# Side-chain changes in a nanobody directed at a methyltransferase

Target methyltransferase: MGIFKKHLSPQGRVMLDVNTINAYNAREEASIYERRQLNGFWSPDDYFGFVNTFKYDNEKVVLDKYTIIEEHRTRVIYNWFQHFDPASLSREVESNGFVIEEKYGDVAGGAYRSDANEMAVVLRLM

Starting nanobody binder, numbered sequentially along its chain: QVQLVETGGGLVQPGGSLRLSCTASGFYLYEYFTTWYRQAPGKQRELVAVIDHGGYKTNYTDSVRGRFTISRDNTKNMVYLQMNSLKPEDTAVYYCNVEGGRSWGQGTQVTVSS

Backbone model:
């Protein structure tokens, strides 16, 4: 946020897309594993892949934790997803000196719906 | 409810091309690794292609490598499978899914015959 303020003219605008609370609510906590999970995506060698999905309800964050166990090493990859509704996104951008000027269901300008999985917003400086 | 919908199948001559589409209702495909599978009559469902969240890394089963391309358009909540140089052995019902598996959709039939 701060770096965009420094480089924007007073009339400058920024478009962002974010995941919504609807997308968060659709995520499920799970634990799965499979030999060569995703058919060799992680390695040309033999492996077991574990996926553990965690939800953090206070933060509206989802974590997908991948544990890839090969003969001679184990790798762990973390994918974090933050989610917003219009109010929480507004608070986040306002704390950085922006206001939401327009909101859409995607960066292509589709109409925003409360059941959307993403939203795109146009920000301007306060 | 969470659902996956496949479209774009059809009848095509050997050497032809088709583009399959996968979309989801009830969840955002961006948050998942997305996969294409296929199932020929009398055979088990096999993974064909996989794409990561951002579309940076892909993988393919050997029989389609170099002919099929998986891609994604997260603004449309869609994943695609571009199938070129189609062969009769590519004839199958094609399904998309996400890692960890959800309910399977109806799939889309691809038939390659002269």
């Amino acid at each position: 946020m701060g770096i965009f303020k420094k480089h924007l003219s007073p009339q400058g605008r920024v478009m962002l897309d974010v995941n919504t609370i609807n997308a968060y609510n659709a995520r499920e906590e799970a634990s799965i594993y499979e030999r060569r999970q995703l058919n060799g995506f992680w390695s040309p060698d033999d492996y077991f892949g574990f996926v553990n999905t965690f939800k953090y309800d206070n933060e509206k964050v989802v974590l997908d934790k991948y544990t890839i166990i090969e003969e001679h090493r184990t790798r762990v990859i973390y994918n974090w997803f933050q989610h917003f509704d219009p109010a929480s996104l507004s608070r986040e951008v306002e704390s950085n000196g922006f206001v939401i000027e327009e909101k859409y269901g995607d960066v292509a300008g589709g109409a925003y719906r409360s059941d959307a999985n993403e939203m795109a917003v146009v920000l301007r400086l306060m | 409810q969470v659902q996956l919908v496949e479209t774009g199948g059809g009848l095509v001559q050997p050497g032809g091309s088709l583009r399959l589409s996968c979309t989801a209702s009830g969840f955002y495909l961006y948050e998942y690794f997305t996969t294409w599978y296929r199932q020929a009559p009398g055979k088990q469902r096999e993974l064909v292609a996989v794409i990561d969240h951002g579309g940076y890394k892909t993988n393919y089963t050997d029989s389609v490598r170099g002919r099929f391309t998986i891609s994604r358009d997260n603004t449309k909540n869609m994943v695609y499978l571009q199938m070129n140089s189609l062969k009769p052995e590519d004839t199958a019902v094609y399904y998309c899914n996400v890692e960890g598996g959800r309910s399977w959709g109806q799939g889309t039939q691809v038939t390659v015959s002269s």

All structures and binding effects described here were predicted by computation, and none was measured.

(1) The first mutant had isoleucine in place of Tyr30 and phenylalanine in place of Tyr32 in the binder's CDR1, and lysine in place of Arg102 in CDR3. The tyrosines had rested on target Phe81 and Arg27, respectively, and the arginine had hydrogen-bonded to the backbone of target Ala26. Predicted target engagement was reduced, and the starting sequence remained the working design. No reliable bound structure emerged, so the loss could not be traced to any one change.

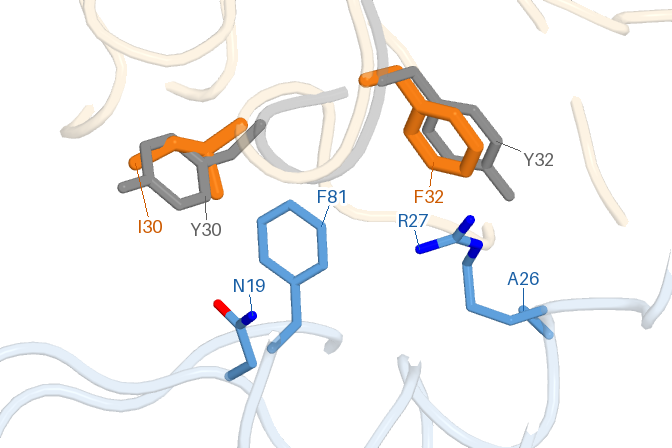
Phenylalanine in place of Tyr32 and isoleucine in place of Tyr30, with old side chains gray, new ones orange, and target Asn19, Ala26, Arg27 and Phe81 blue. Each close-up shows one of several predicted models, with close polar atoms joined by dashes; a bond that most other predictions lack is treated as absent in the text.

(2) Tyrosine was put in place of binder Glu99, a CDR3 residue that had touched and hydrogen-bonded to target Tyr66. The change improved predicted binding and was carried forward. The tyrosine lay against target Ile32, Gln37 and Leu38 and hydrogen-bonded to target Glu34. A neutral ring tipped with a hydroxyl probably suited this partly hydrophobic, partly acidic patch better than a carboxylate did.

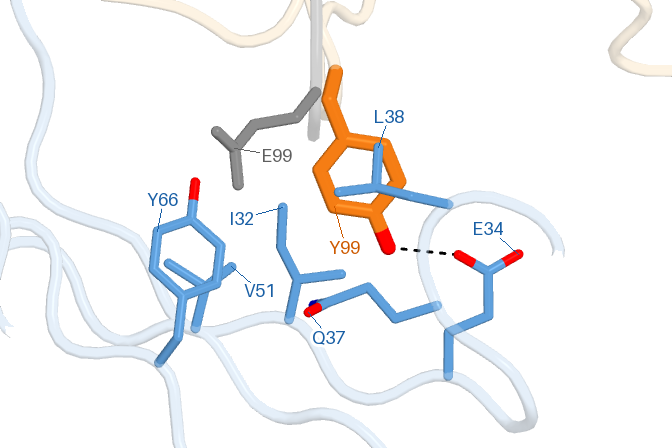
Tyrosine in place of Glu99, among target Ile32, Glu34, Gln37, Leu38 and Tyr66.

(3) This mutant combined asparagine in place of Glu31, threonine in place of Phe33 and isoleucine in place of Thr58. Binder Glu31 had formed a salt bridge with target Arg27 and hydrogen bonds with target Asn19 and His83. Binder Phe33 had nestled among target Leu38, Phe41, Trp42 and Tyr66, while Thr58 in CDR2 had only grazed that Phe41. Modelled recognition of the target was far poorer. No dependable complex was obtained, though losing a charged anchor and a hydrophobic one together was a plausible cause.

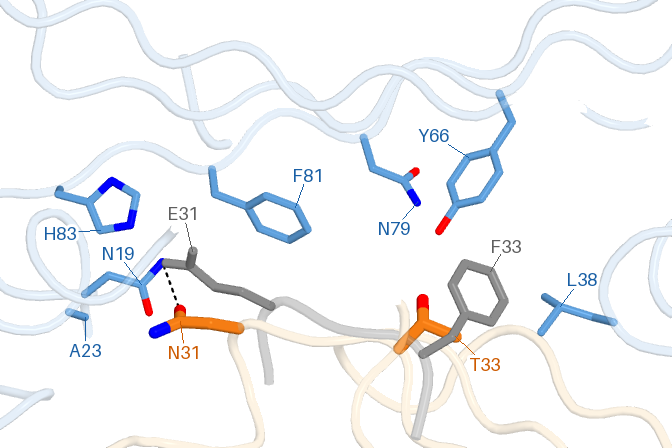
Asparagine in place of Glu31 and threonine in place of Phe33, near target Asn19, Leu38, Tyr66 and His83.

(4) The binder received valine in place of Tyr30, aspartate in place of Glu31 and phenylalanine in place of Gly100. The glutamate had held its polar network, whereas the tyrosine had merely brushed target Asn19 and Phe81, and the glycine target Ile32. These changes left the predicted hold on the target much looser. The binder could not be placed with confidence. Aspartate may have been too short to reach the glutamate's partners, but either accompanying change could also have contributed.

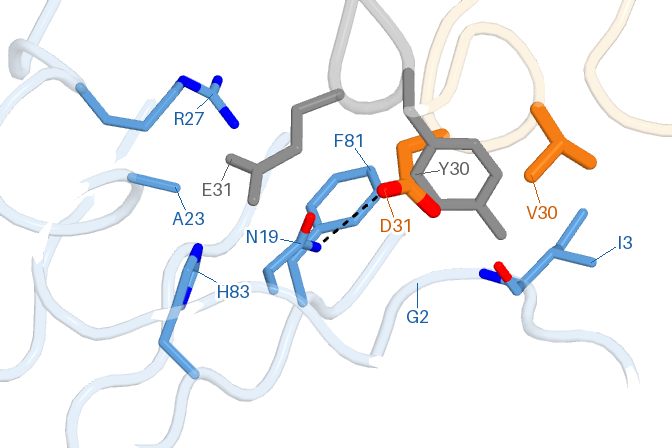
Aspartate in place of Glu31 and valine in place of Tyr30, near target Asn19, Arg27, Phe81 and His83.

(5) Arginine was tried in place of binder Phe33, whose ring had occupied the pocket of target Leu38, Phe41, Trp42 and Tyr66. The mutant was predicted to bind far worse. It gave no trustworthy structure, but burying a charge among these largely nonpolar side chains would probably have been costly.

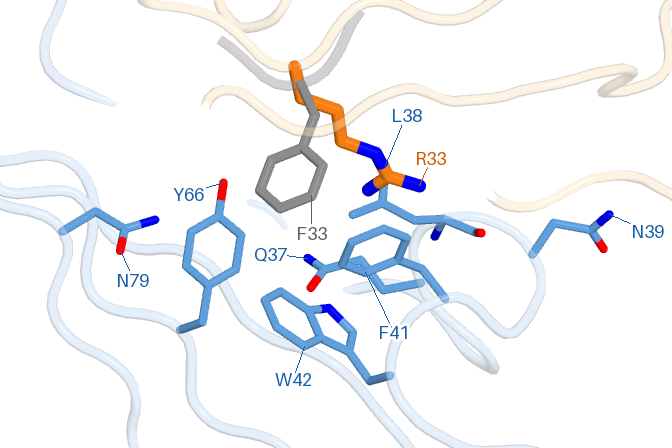
Arginine in place of Phe33, overlaid on the working design's pose beside target Leu38, Phe41, Trp42 and Tyr66.

(6) Phenylalanine in place of Tyr30 was paired with asparagine in place of Glu31. The binder's tyrosine had made only glancing contacts, while its glutamate had engaged target Asn19, Arg27, Phe81 and His83. The mutant ranked far below the working design in predicted binding. The phenylalanine found no steady partner, the asparagine kept only the hydrogen bond to target Asn19, and binder Tyr28 lost its packing against target Asn19 and Ala23. Loss of the salt bridge and its surrounding contacts seemed the likeliest explanation, although neither change was tested alone.

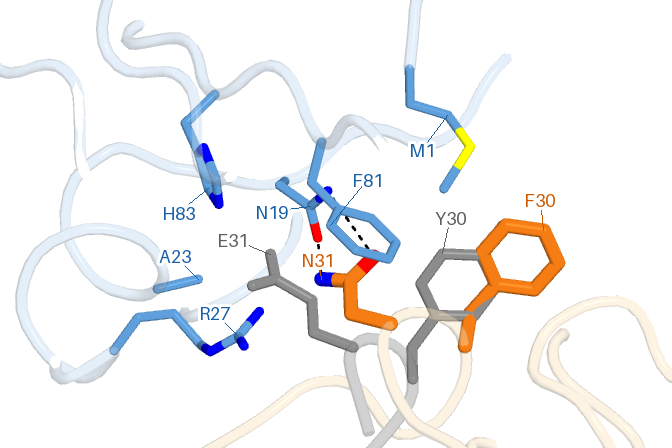
Asparagine in place of Glu31 and phenylalanine in place of Tyr30, with target Asn19, Arg27, Phe81 and His83.

(7) CDR2 received arginine in place of Lys57 and serine in place of Thr58. The lysine had lain against target Phe41 and hydrogen-bonded to its backbone, and the threonine had skimmed the same residue. Computed engagement was comparable to that of the working design, which was retained. Both replacements reproduced the old contacts, as might be expected of such close chemical relatives.

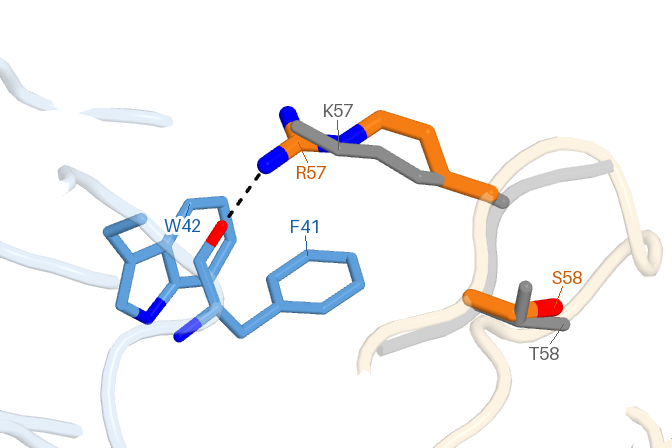
Arginine in place of Lys57 and serine in place of Thr58, beside target Phe41 and Trp42.

(8) Phenylalanine was put in place of binder Tyr28, which had contacted target Asn19, Ala23, Asn117 and Glu118 and hydrogen-bonded to the last. The change had essentially no effect on predicted binding and was not adopted. The ring kept the same neighbours without that hydrogen bond, and binder Glu31 gained a backbone hydrogen bond to target Arg27. The hydroxyl thus appeared dispensable.

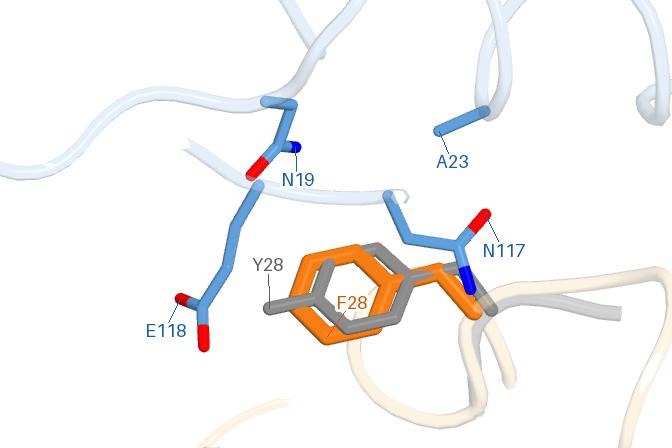
Phenylalanine in place of Tyr28, against target Asn19, Ala23, Asn117 and Glu118.

(9) This mutant carried tryptophan in place of Phe27, leucine in place of Val50 and alanine in place of His53. The CDR1 phenylalanine had grazed target Asn117. In CDR2, the valine had touched target Phe41, and the histidine had met target Phe81 and hydrogen-bonded to target Asn79. Predicted recognition was much poorer. Without a credible bound structure, crowding by the larger residues could not be distinguished from loss of the histidine's contacts.

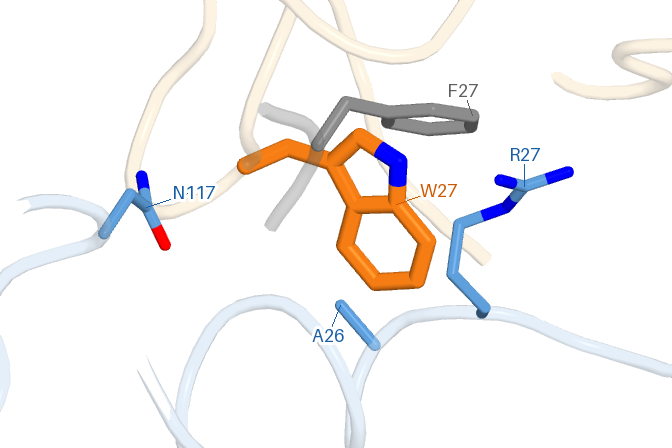
Tryptophan in place of Phe27, overlaid on the working design's pose near target Ala26, Arg27 and Asn117.

(10) CDR3 received proline in place of Gly100 and arginine in place of Gly101. The first glycine had lightly touched target Ile32, and the second had lacked a steady partner. The pair left the modelled hold tighter, and this mutant became the working design. The proline settled against target Val51 and Asp64, while the arginine formed a salt bridge with target Glu28 and a hydrogen bond to the backbone of target Ala26. Binder Tyr99 traded target Ile32 for Val51 and Tyr66. Added contacts, a stiffer loop or both may have helped.

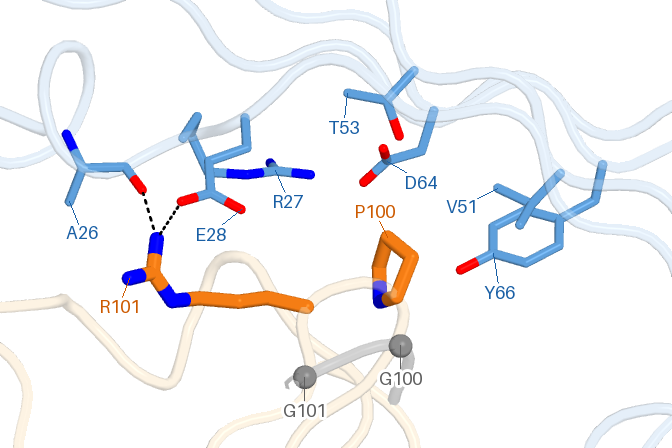
Proline in place of Gly100 and arginine in place of Gly101, with target Ala26, Glu28, Val51 and Asp64.

(11) Tyrosine was tried in place of binder Phe33, which still sat among target Leu38, Phe41, Trp42 and Tyr66. The mutant was predicted to bind about as well, and the working design stood. The ring preserved those contacts and added a hydrogen bond to target Asn79. That bond may only have repaid the cost of stripping water from the hydroxyl.

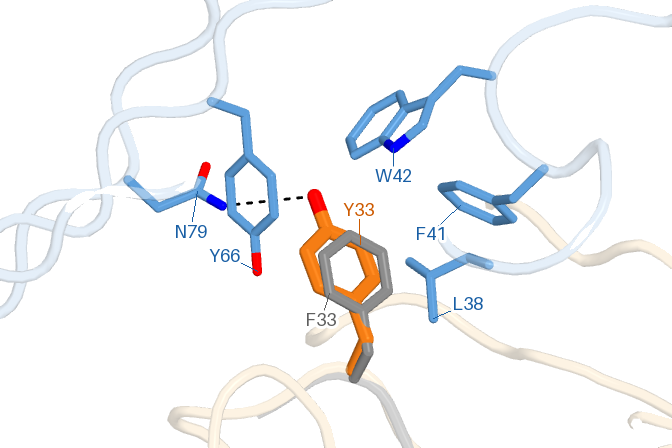
Tyrosine in place of Phe33, among target Leu38, Phe41, Trp42, Tyr66 and Asn79.

(12) Serine was put in place of binder Arg101, the partner of target Glu28 and Ala26. In predicted binding the mutant ranked alongside the working design, which kept its arginine. Serine made no lasting contact, and binder Pro100 exchanged target Val51 for Ile32. The salt bridge therefore seemed to add little, suggesting that the proline had supplied most of the gain in mutant 10.

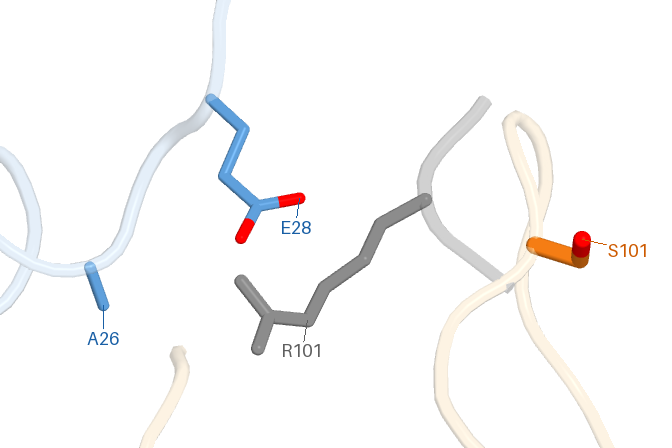
Serine in place of Arg101, near target Ala26 and Glu28.

(13) The binder received valine in place of Phe33 and isoleucine in place of Asp52. The phenylalanine had filled its hydrophobic pocket, and the CDR2 aspartate had leaned on target Phe41. Predicted engagement was reduced. Isoleucine maintained the aspartate's contact, but valine reached only target Leu38, and binder Lys57 and Asn59 lost their hydrogen bonds to the target backbone from Asn39 to Phe41. An underfilled pocket was a likely factor, though the isoleucine might also have disturbed CDR2.

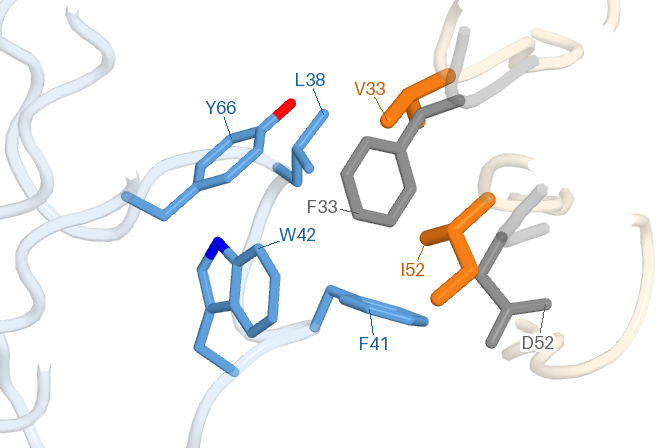
Valine in place of Phe33 and isoleucine in place of Asp52, with target Leu38, Phe41, Trp42 and Tyr66.

(14) Arginine in place of Glu31 was combined with leucine in place of Phe33. These binder positions had served, respectively, the polar site around target Arg27 and the pocket around target Trp42. Together the changes severely impaired predicted binding. The binder shifted on the target, with the arginine forming a salt bridge to target Asp17 and contacting target Val18 and Asn19, while the leucine missed target Leu38. Repulsion from target Arg27 may have driven the shift, but the two changes were not separated.

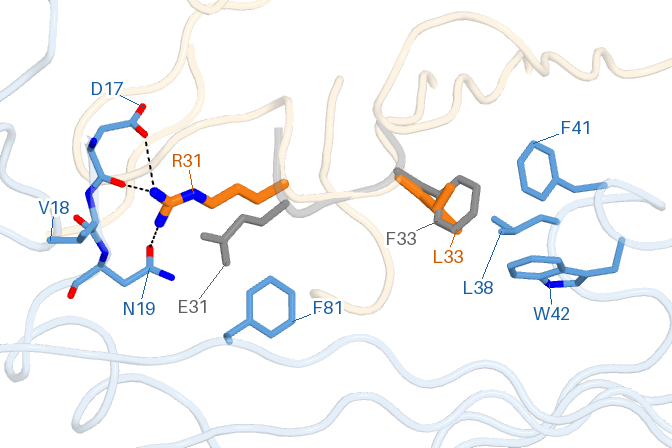
Arginine in place of Glu31 and leucine in place of Phe33, with the earlier binder overlaid on the mutant's pose near target Asp17, Asn19, Phe41 and Trp42.

(15) Phenylalanine was tried in place of binder His53, which had hydrogen-bonded to target Asn79 and rested on target Phe81. Modelled recognition was poorer. The new ring touched both residues without the hydrogen bond, and binder Tyr30 lost its packing with target Phe81. The site apparently preferred a smaller, polar ring.

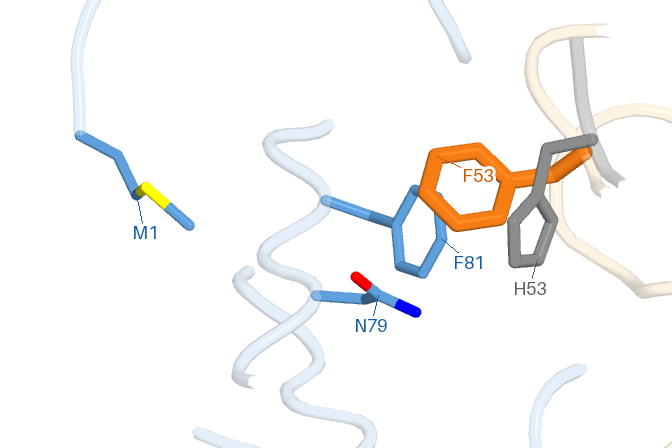
Phenylalanine in place of His53, beside target Met1, Asn79 and Phe81.

(16) This mutant had tyrosine in place of Phe27, tryptophan in place of Phe33 and proline in place of Gly54. Binder Phe27 had brushed target Ala26 and Asn117, binder Phe33 had occupied the pocket, and the CDR2 glycine had grazed target Met1. The predicted hold was much looser. Tryptophan kept the pocket contacts and hydrogen-bonded to target Tyr66, the tyrosine remained peripheral, and the proline had no steady partner. Binder Lys57 lost its bond to the backbone of target Phe41, but the contacts did not readily explain so large a decline.

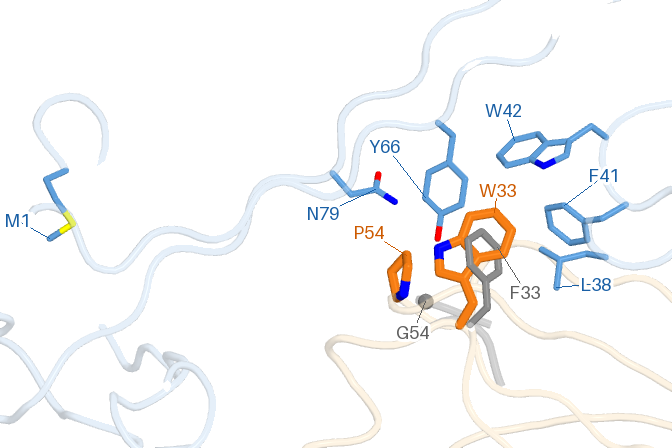
Tryptophan in place of Phe33 and proline in place of Gly54, with target Met1, Leu38, Phe41, Trp42 and Tyr66.

(17) CDR1 received phenylalanine in place of Tyr28 and alanine in place of both Tyr30 and Thr34. Binder Tyr28 had contacted target Asn19, Asn117 and Glu118, binder Tyr30 had lain against target Met1 and Phe81, and the threonine had made no steady contact. The mutant was predicted to bind better and became the working design. The phenylalanine lost the hydrogen bond to target Glu118 but added packing with target Ala23. Binder Ala30 scarcely reached target Phe81, and binder Ala34 had no partner. Since the phenylalanine alone had been neutral in an earlier design, the alanines may have helped the loop settle, but the contacts left the gain unexplained.

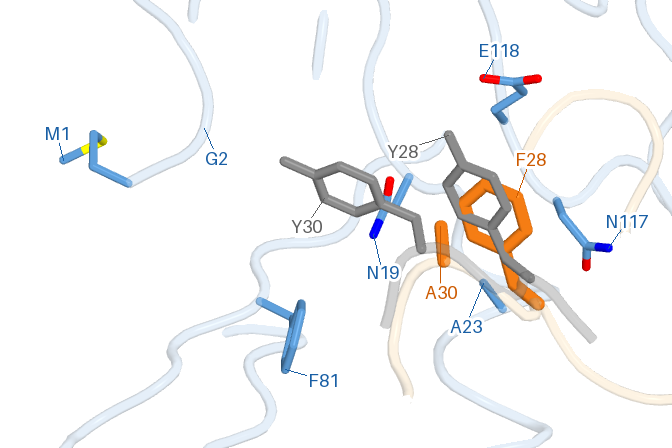
Phenylalanine in place of Tyr28 and alanine in place of Tyr30, near target Asn19, Ala23, Phe81 and Glu118.

(18) Aspartate was put in place of binder Phe27, which had only skirted target Ala26 and Asn117. The mutant ranked below the working design in predicted binding. The aspartate barely reached target Asn117, and binder Glu31 lost its packing against target Arg27. The phenylalanine may have supported the shape of CDR1 despite having little direct contact with the target.

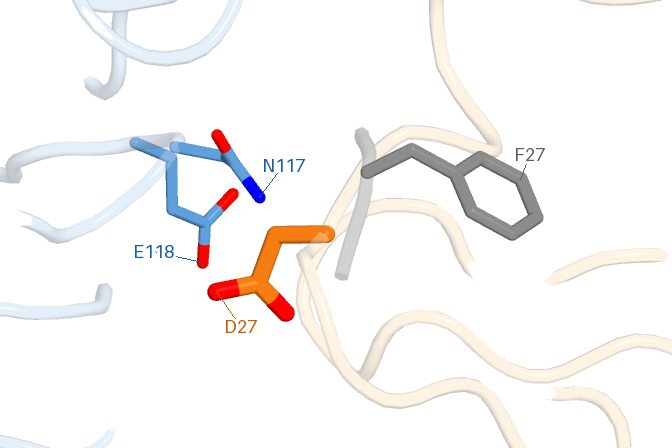
Aspartate in place of Phe27, with the earlier binder overlaid on the mutant's pose near target Asn117 and Glu118.

The best design overall was mutant 17, which differed from the starting binder by Phe28, Ala30, Ala34, Tyr99, Pro100 and Arg101. It was predicted to bind far better than the start, and its interface was modelled with confidence.

Final binder: QVQLVETGGGLVQPGGSLRLSCTASGFFLAEYFATWYRQAPGKQRELVAVIDHGGYKTNYTDSVRGRFTISRDNTKNMVYLQMNSLKPEDTAVYYCNVYPRRSWGQGTQVTVSS

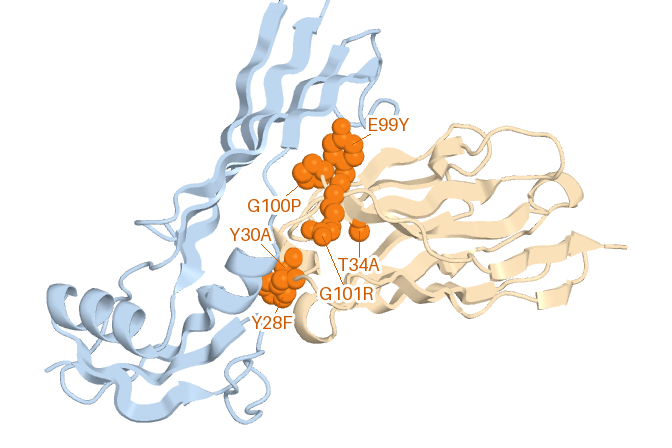
The whole final complex, with the target pale blue, the binder pale orange and side chains that differ from the start as orange spheres.

The predictions favored a binder with two anchors in CDR1: glutamate at 31, facing target Arg27, Asn19 and His83, and phenylalanine or tyrosine at 33, filling the pocket of target Leu38, Phe41, Trp42 and Tyr66. In CDR2 they favored histidine at 53 and accepted lysine or arginine at 57, against target Phe41. In CDR3 they favored tyrosine at 99 and probably proline at 100, while arginine and serine served about equally at 101. Either phenylalanine or tyrosine suited binder position 28, and alanines at 30 and 34 were favored as part of a combined change.

The predictions argued against giving the binder arginine at 33, aspartate at 27 or phenylalanine at 53. Every mutant that replaced binder Glu31, or put a smaller residue or tryptophan at 33, also had weaker predicted binding, although each of those carried other changes as well.